Interviewer: The target is the bacterial molybdopterin synthase sulfur carrier subunit: MHVTVRLFARLRELTGAAELTRELPDGATVGAAWESLARDFPSLTAYTASVSCAVNEEYSRPSHRLEDGDEIAFLPPVSGG

The starting antibody Fv, numbered sequentially along each chain: VH: QVQLVQSGAEVKKPGSSVKVSCKASGGIDGRDPISWVRQAPGQGLEWMGWIIPILGKTNYAQKFQGRVIITADESSNTAYMELNSLKSEDTAVYYCAKDEYLYMGFGGDIGNLGMDIWGQGTMVTVSS VL: DIVLTQTPLSLPVSLGDQASISCRSSQSLLDSDGDTYLHWYLQKPGQSPKLLIYKVSNRASGVPDRFSGSGSGTDFTLKISRVEAEDLGVYFCSQDGQSRPITFGAGTKLELK

In silico complex, binder last:
């Protein structure tokens, strides 16, 4: 299946992309999508414990199962000050 | 110390609009929703909507759908609530409040923890 | 929308009394994630509301242990073991789980006899 990954703030900087298309096995979870991305961009690994995820603009858990055409947002901690 | 500081009191005529600002000081996480809640004099609390600043995603209470616009400017750590077509029953104190939201990560099984930081409130009076 | 019904609407007390406030929801507040997003706020006269209890029974930072929350499903209770003067004000329950919109109870005024 194919999903769109949106990357924000520092994650966008570390990957050089605001949006990526990823191919994943059918039935893959949001967590599996993150792990696949971190394999291609090892600098993301430092954010694993703190990143938030949303699927189709709704916050979701890493265990959430993805469907073809889903949009995933990965959101790192953001300091206001 | 995170604080939410709101713009000052306003007096408006029926049919006009009001835009209230809510500036966050300190380390606000843009993933946390900013809600707007109002309280008419002597009445209870009424949720109007929220915004998730980093996403720009809004959610409005049905009662206010079409009249309220909530926005955020992450560069200035400021959220805004605009209420249009004002009526006398819109006379209230308007609060902004920050919620804590679910995070991905080990040990981060945290859902909505309630609105833990509130602004000081902004009185909006609608009268002829 | 989920309706929260608080009882009583007014609760006259003497200092040192135990106080108990009920919040009943129009439907179960048990979320699909296994948590219950029922919160309690205290609004003292002339002040903004302050979070008191989150997720049924967890005290917010700085909240004294004389406050306790309990309940499940549709029925929830806030208890104050020994009322102090600083506890006077209006108590609101709220729900804000994954379901939107957020709603509040009408409030319970805790006041001196």
């Amino acid at each position: 299946m194919h999903v769109t990954v949106r990357l924000f703030a520092r994650l966008r900087e570390l990957t050089g992309a605001a949006e990526l298309t990823r191919e994943l096995p059918d039935g893959a979870t949001v967590g599996a999508a993150w792990e696949s991305l971190a394999r291609d961009f090892p600098s993301l690994t430092a954010y694993t414990a703190s990143v938030s995820c949303a699927v189709n603009e709704e916050y979701s858990r890493p265990s959430h199962r993805l469907e073809d055409g889903d949009e995933i947002a990965f959101l790192p901690p953001v300091s206001g000050g | 110390q995170v604080q939410l500081v709101q713009s000052g009191a306003e007096v408006k005529k029926p049919g006009s609009s009001v835009k209230v600002s809510c500036k966050a000081s300190g380390g606000i996480d843009g993933r946390d929703p900013i809600s707007w809640v109002r309280q008419a004099p002597g009445q209870g609390l009424e949720w109007m909507g929220w915004i998730i600043p980093i996403l720009g995603k809004t959610n409005y209470a049905q009662k206010f759908q079409g009249r309220v616009i909530i926005t955020a400017d992450e560069s200035s750590n400021t959220a805004y609530m605009e209420l249009n077509s004002l009526k006398s029953e819109d006379t209230a104190v308007y609060y902004c409040a920050k919620d804590e939201y679910l995070y991905m990560g080990f040990g981060g099984d945290i859902g909505n923890l309630g609105m833990d930081i509130w602004g000081q409130g902004t009185m909006v009076t609608v009268s002829s | 929308d989920i309706v929260l019904t608080q009882t009583p609407l007014s609760l006259p007390v003497s200092l040192g009394d135990q106080a108990s406030i009920s919040c009943r929801s129009s439907q179960s507040l048990l979320d699909s994630d296994g948590d219950t997003y029922l919160h309690w706020y205290l609004q003292k006269p002339g002040q903004s509301p302050k979070l008191l209890i989150y997720k049924v029974s967890n005290r917010a930072s700085g909240v004294p242990d004389r406050f306790s929350g309990s309940g499940s499903g549709t029925d929830f209770t806030l208890k104050i073991s020994r009322v102090e003067a600083e506890d006077l004000g209006v108590y609101f329950c709220s729900q804000d789980g994954q379901s939107r919109p957020i709603t509040f109870g009408a409030g319970t005024k805790l006041e001196l006899k």

Designer: Every structure and binding outcome here is a computer prediction, not a measurement.

Interviewer: Take H:Y103H with H:M104Y, in CDR-H3. H: and L: mark the heavy and light chains, and unprefixed residues are the target's. The old side chains only graze S52, and H:M104 also A49 and V51.

Designer: Predicted binding is improved, making this the reference. H:H103 hydrogen-bonds to S52 and rests against Y59, while H:Y104 makes little contact. The compact, polar histidine may suit that serine, though neither mutation is isolated.

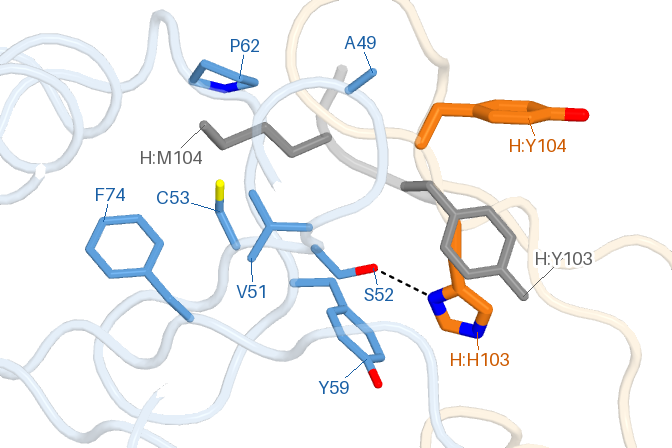
H:Y103H and H:M104Y near V51, S52 and Y59, with old side chains gray, new ones orange and target residues blue. Throughout, dashed lines are the polar contacts of just the one model drawn; a bond that most other predictions lack is treated as absent in the text.

Interviewer: What about H:K57H with L:D33W? The lysine lies against E57, and the aspartate forms a salt bridge with R61.

Designer: Predicted affinity falls, so the reference stays. H:H57 hydrogen-bonds to E57, L:W33 lies against R61, and L:D35 takes over the salt bridge. H:G105 loses its backbone bond to A49, but the contacts give no clear explanation.

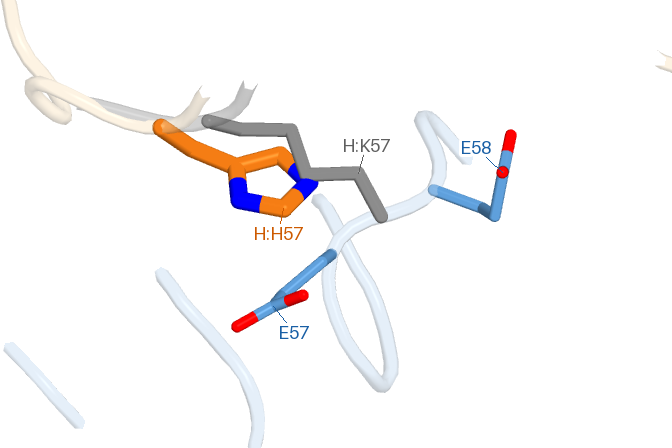
H:K57H beside E57 and E58.

Interviewer: And H:Y104M with H:I110G? The tyrosine brushes A49 and V51; the isoleucine sits against Y59.

Designer: That comes out behind in the prediction. H:M104 only skims A49, and glycine makes no lasting contact, probably leaving Y59 less covered.

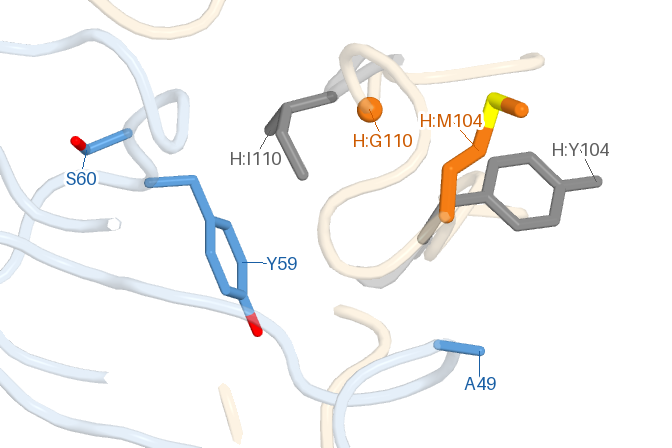
H:Y104M and H:I110G near A49, Y59 and S60.

Interviewer: H:Y101A and L:D33S replace a ring against Y59 and a salt bridge to R61.

Designer: Predicted binding is reduced. Alanine loses Y59. Serine hydrogen-bonds to R61, but H:D109 also loses its bridge to that arginine. Less aromatic contact and less charge pairing could both matter.

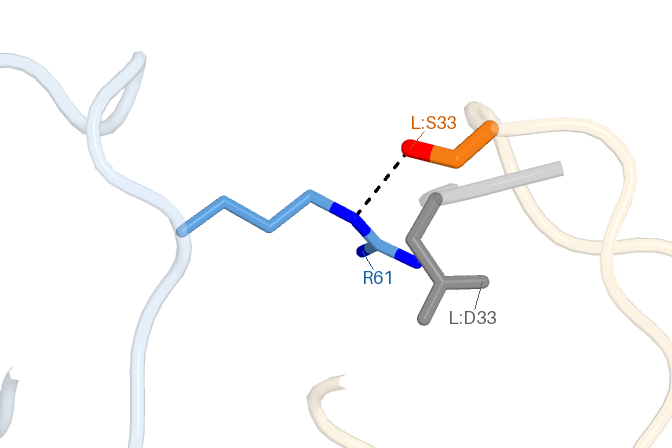
L:D33S beside R61, with the old binder laid onto the new pose.

Interviewer: How about H:I28T with H:F106W? H:I28 bonds backbone to backbone with G80, and H:F106 nestles against G31, W34, T48 and P62.

Designer: The prediction puts it behind. The G80 bond survives, and tryptophan keeps those neighbors while adding V51. The contacts don't explain the drop.

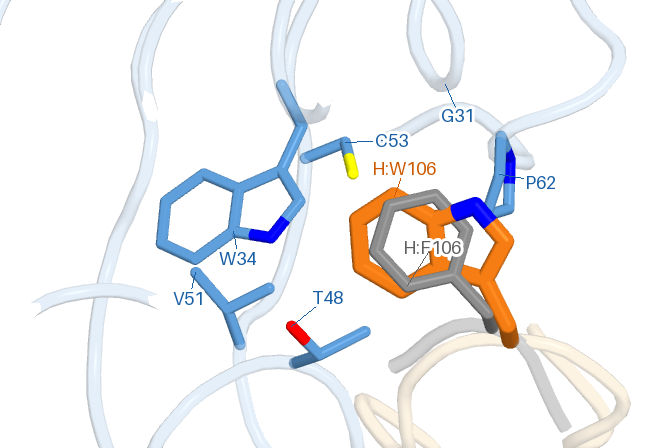
H:F106W among G31, W34, T48, V51 and P62.

Interviewer: Consider H:R31Y with H:I110V. The CDR-H1 arginine hydrogen-bonds to S52 and the backbones of S50 and L75, bonds to Y59 through its own backbone, and lies along L75, P76 and P77. H:I110 touches Y59.

Designer: Predicted affinity falls sharply, and the pose shifts. Valine still touches Y59. Tyrosine keeps the Y59 bond and reaches P76's backbone, but loses the bonds to S50, S52 and L75, while H:L55 leaves F8 and L75. Arginine's branched hydrogen-bonding tip probably anchors the pose.

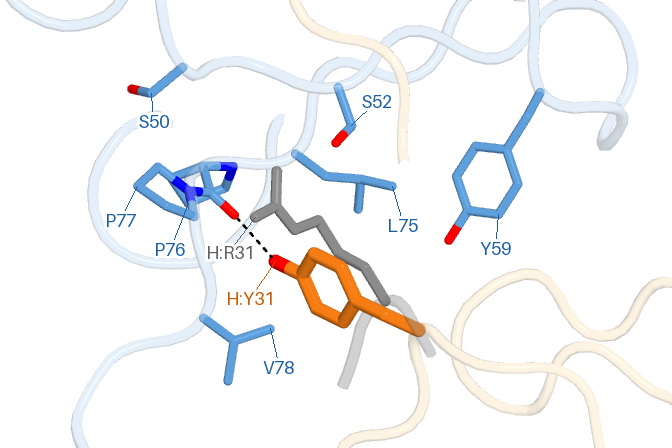
H:R31Y near S50, S52, L75 and P76.

Interviewer: H:I52L and H:I110D change two isoleucines that both contact Y59.

Designer: Predicted binding is greatly reduced, with no reliable pose to inspect. Putting a charge against the ring may be costly, though leucine's different shape could contribute.

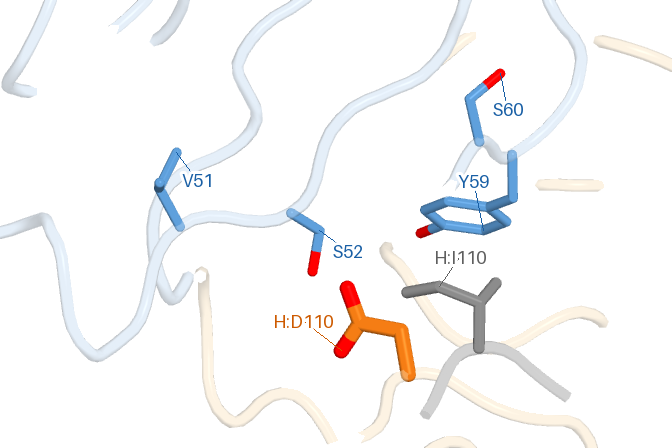
H:I110D near S52, Y59 and S60.

Interviewer: Now H:D29G, H:L55H, H:I110V and L:D33S. The old residues, respectively, graze P77 and V78, cover F8 and L75, touch Y59, and pair with R61.

Designer: This lands far behind in the prediction. The placement is too uncertain to read contacts, and no single mutation can be blamed.

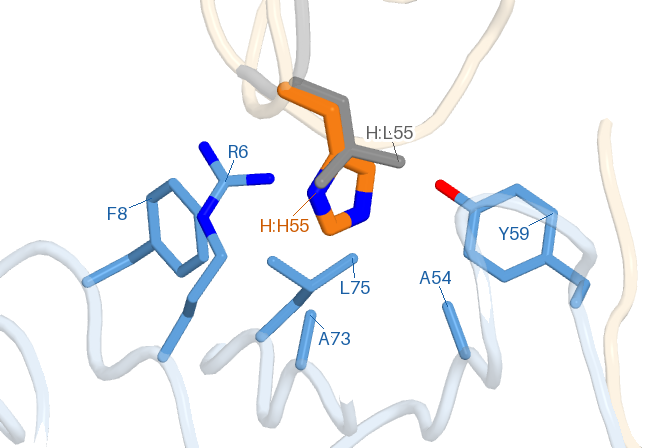
H:L55H near F8, A73 and L75, with the variant laid onto the earlier design's pose.

Interviewer: What of H:I28N with L:Q98V? H:I28 has the G80 backbone bond, and L:Q98 just reaches Y59.

Designer: Predicted affinity falls. Both contacts persist, but H:D109 loses its salt bridge to R61, a possible indirect cause.

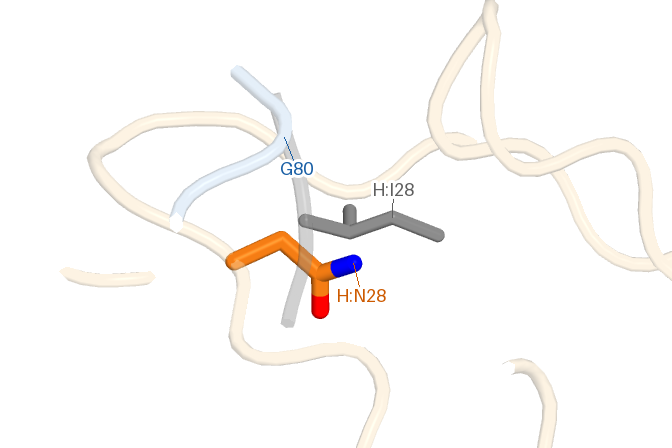
H:I28N beside G80.

Interviewer: Take H:G30P, H:L55Y, H:K57H and L:D33W together. The glycine skims V78, the leucine covers F8 and L75, the lysine meets E57, and the aspartate pairs with R61.

Designer: It comes out ahead in the prediction and becomes the reference. Proline settles against V78. H:Y55 keeps F8 and L75, adds E57 and A73, and hydrogen-bonds to E71. H:H57 bonds to E57's side chain and backbone, L:W33 contacts R61 and S63, and L:D35 bridges to R61. Since H:K57H and L:D33W lost as a pair, the proline, the tyrosine or both likely make the difference.

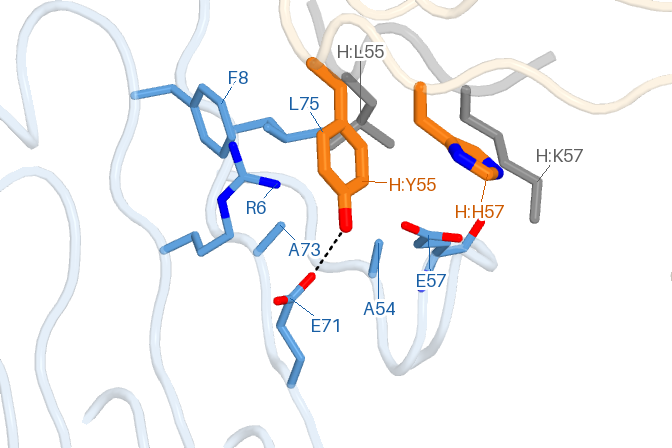
H:L55Y and H:K57H near F8, E57, E71 and L75.

Interviewer: Then H:H57N with H:Y101V? The histidine has those E57 bonds, and the tyrosine leans on Y59.

Designer: Predicted binding is reduced. Asparagine keeps the bond to E57's backbone but not its side chain. Valine still touches Y59, while H:D109 packs less against R61. The missing bond or the smaller side chain may be responsible.

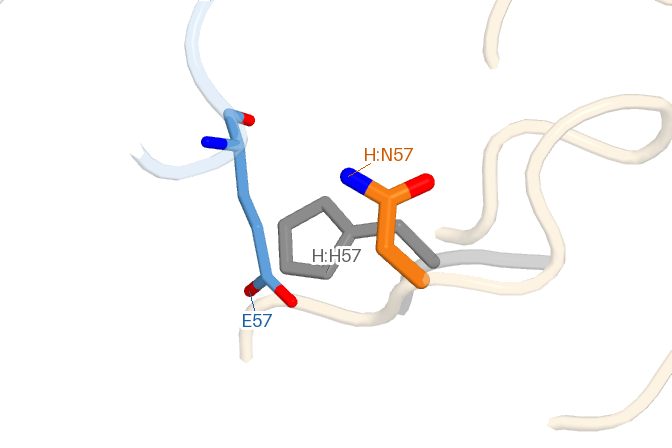
H:H57N beside E57.

Interviewer: And H:G27Y with H:E100K? The glycine brushes G80 and G81; the glutamate has no persistent target contact.

Designer: Predicted affinity rises, giving a new reference. Tyrosine lies against G80 and hydrogen-bonds to V78's backbone, plausibly securing the target's tail. Lysine makes no lasting contact, though a charge effect remains possible.

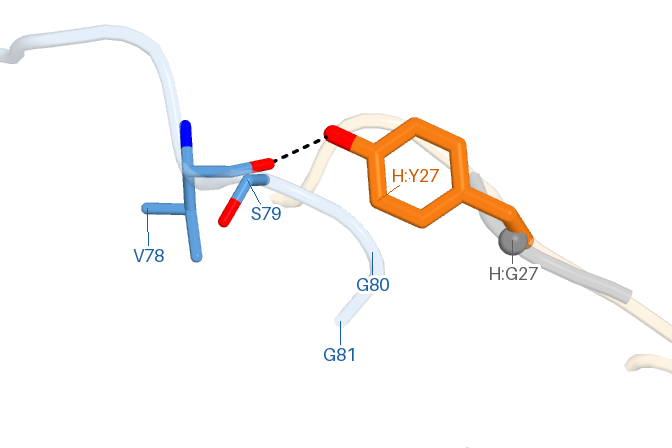
H:G27Y beside V78, S79, G80 and G81.

Interviewer: H:Y27H changes that same tyrosine, alongside H:I54L, where isoleucine touches F8 and L75.

Designer: Predicted binding is improved, and both mutations carry forward. Histidine keeps G80 without the V78 bond, so that bond seems dispensable. Leucine adds V78 to F8 and L75, perhaps fitting this hydrophobic patch better.

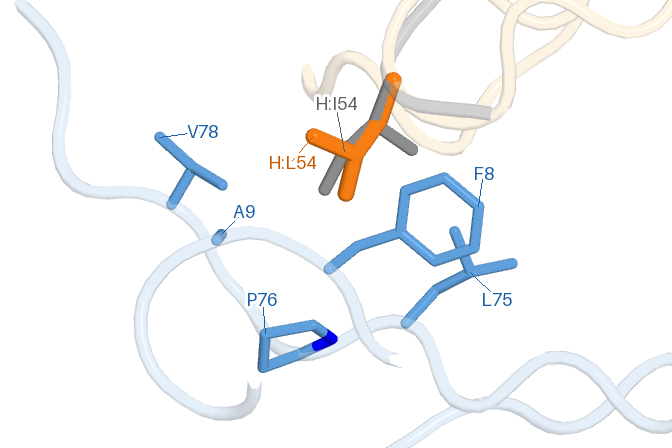
H:I54L among F8, L75 and V78.

Interviewer: What about the reversions H:Y55L and H:H103Y? H:Y55 spans F8, E57, A73 and L75 and bonds to E71; H:H103 bonds to S52.

Designer: Predicted affinity falls steeply. Leucine retains only F8 and L75, and H:Y103 touches S52 and Y59 without the hydrogen bond. This suggests the lost polar contacts matter, though their shares can't be separated.

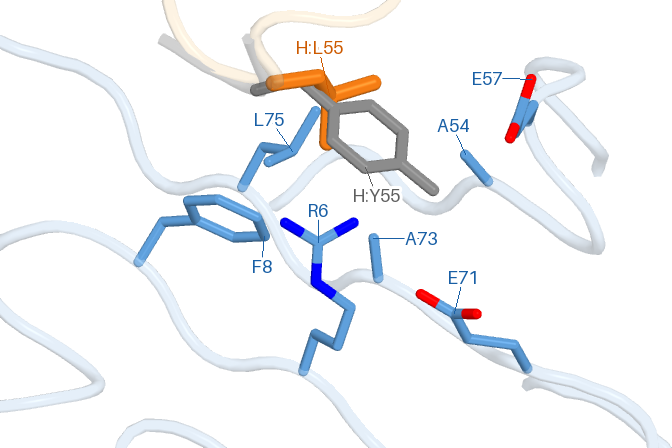
H:Y55L near F8, E57, E71, A73 and L75.

Interviewer: Consider H:R31H, H:F106W, L:W33V and L:D35Y. These alter the arginine's network around S52, the ring beside W34 and P62, and both light-chain partners of R61.

Designer: The design falls far behind in the prediction, with no trustworthy pose. Histidine is probably too short to replace arginine, but several contact sites change at once.

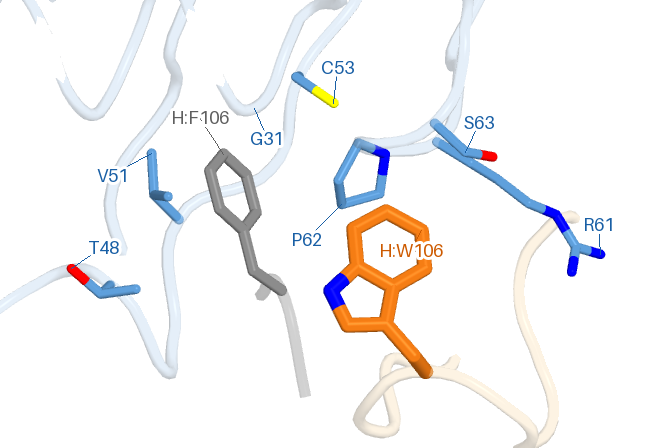
H:F106W near G31, T48 and P62, with the variant laid onto the earlier design's pose.

Interviewer: How about H:I110Y with L:R100G? The isoleucine lies along Y59, S60 and R61, and the arginine forms a salt bridge with E58.

Designer: Predicted binding is reduced. Tyrosine contacts R61 and P62, with a backbone bond to R61, but leaves Y59 and S60. Glycine gives up E58. Either loss could account for it.

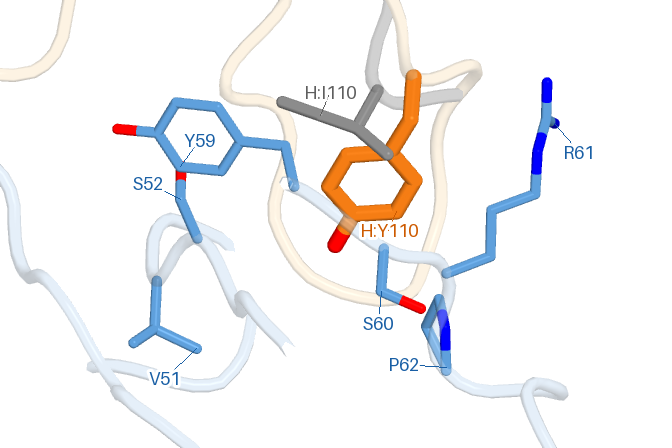
H:I110Y near Y59, S60, R61 and P62.

Interviewer: And H:R31I with H:I52M? That is the arginine bonded to S50, S52 and L75, and an isoleucine against Y59.

Designer: Predicted affinity drops a long way, and no dependable pose emerges. Isoleucine's side chain cannot hydrogen-bond, which fits the other arginine replacements, though each came with additional mutations.

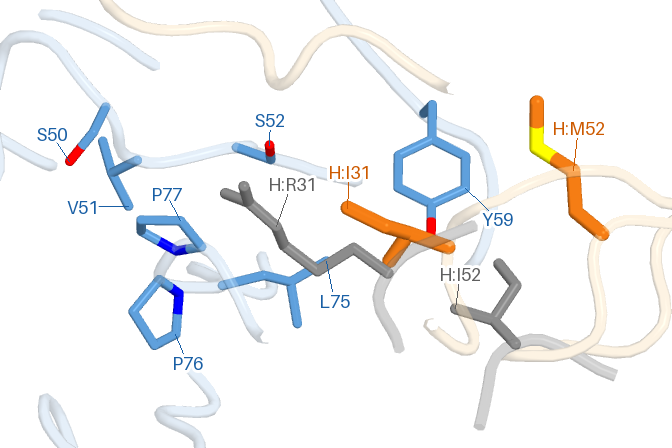
H:R31I and H:I52M near S50, S52, Y59 and L75.

Interviewer: Which design is best overall?

Designer: The reference made with H:Y27H and H:I54L, far ahead of the start in predicted binding and with a confidently modelled interface. It carries H:G27H, H:G30P, H:I54L, H:L55Y, H:K57H, H:E100K, H:Y103H, H:M104Y and L:D33W.

Its sequence: VH: QVQLVQSGAEVKKPGSSVKVSCKASGHIDPRDPISWVRQAPGQGLEWMGWIIPLYGHTNYAQKFQGRVIITADESSNTAYMELNSLKSEDTAVYYCAKDKYLHYGFGGDIGNLGMDIWGQGTMVTVSS VL: DIVLTQTPLSLPVSLGDQASISCRSSQSLLDSWGDTYLHWYLQKPGQSPKLLIYKVSNRASGVPDRFSGSGSGTDFTLKISRVEAEDLGVYFCSQDGQSRPITFGAGTKLELK

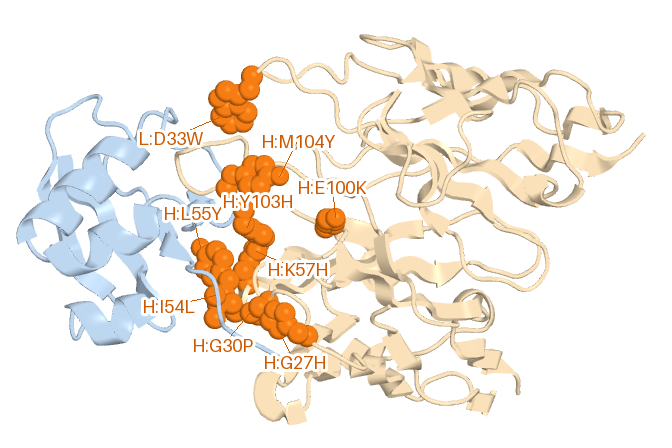
The final complex, with the target pale blue, the binder pale orange and side chains that differ from the start as orange spheres.

Interviewer: What does this target want from a binder?

Designer: The predictions favor H:R31 bonding to S52 and nearby backbone, with H:H103 also reaching S52. They favor hydrophobic cover for F8, L75 and V78 from H:P30, H:L54 and H:Y55, whose hydroxyl reaches E71. Y59 suits H:I52, H:Y101 and H:I110, while H:F106 sits by W34 and P62. Around the edges, H:H27 meets G80, H:H57 bonds to E57, L:R100 pairs with E58, and H:D109 and L:D35 pair with R61 beside L:W33.

They disfavor replacing H:R31, shrinking or charging the side chains around Y59, and giving up the bonds to E71 and S52. Enlarging H:F106 brings no predicted gain either. Because the mutations come in groups, these preferences remain inferences.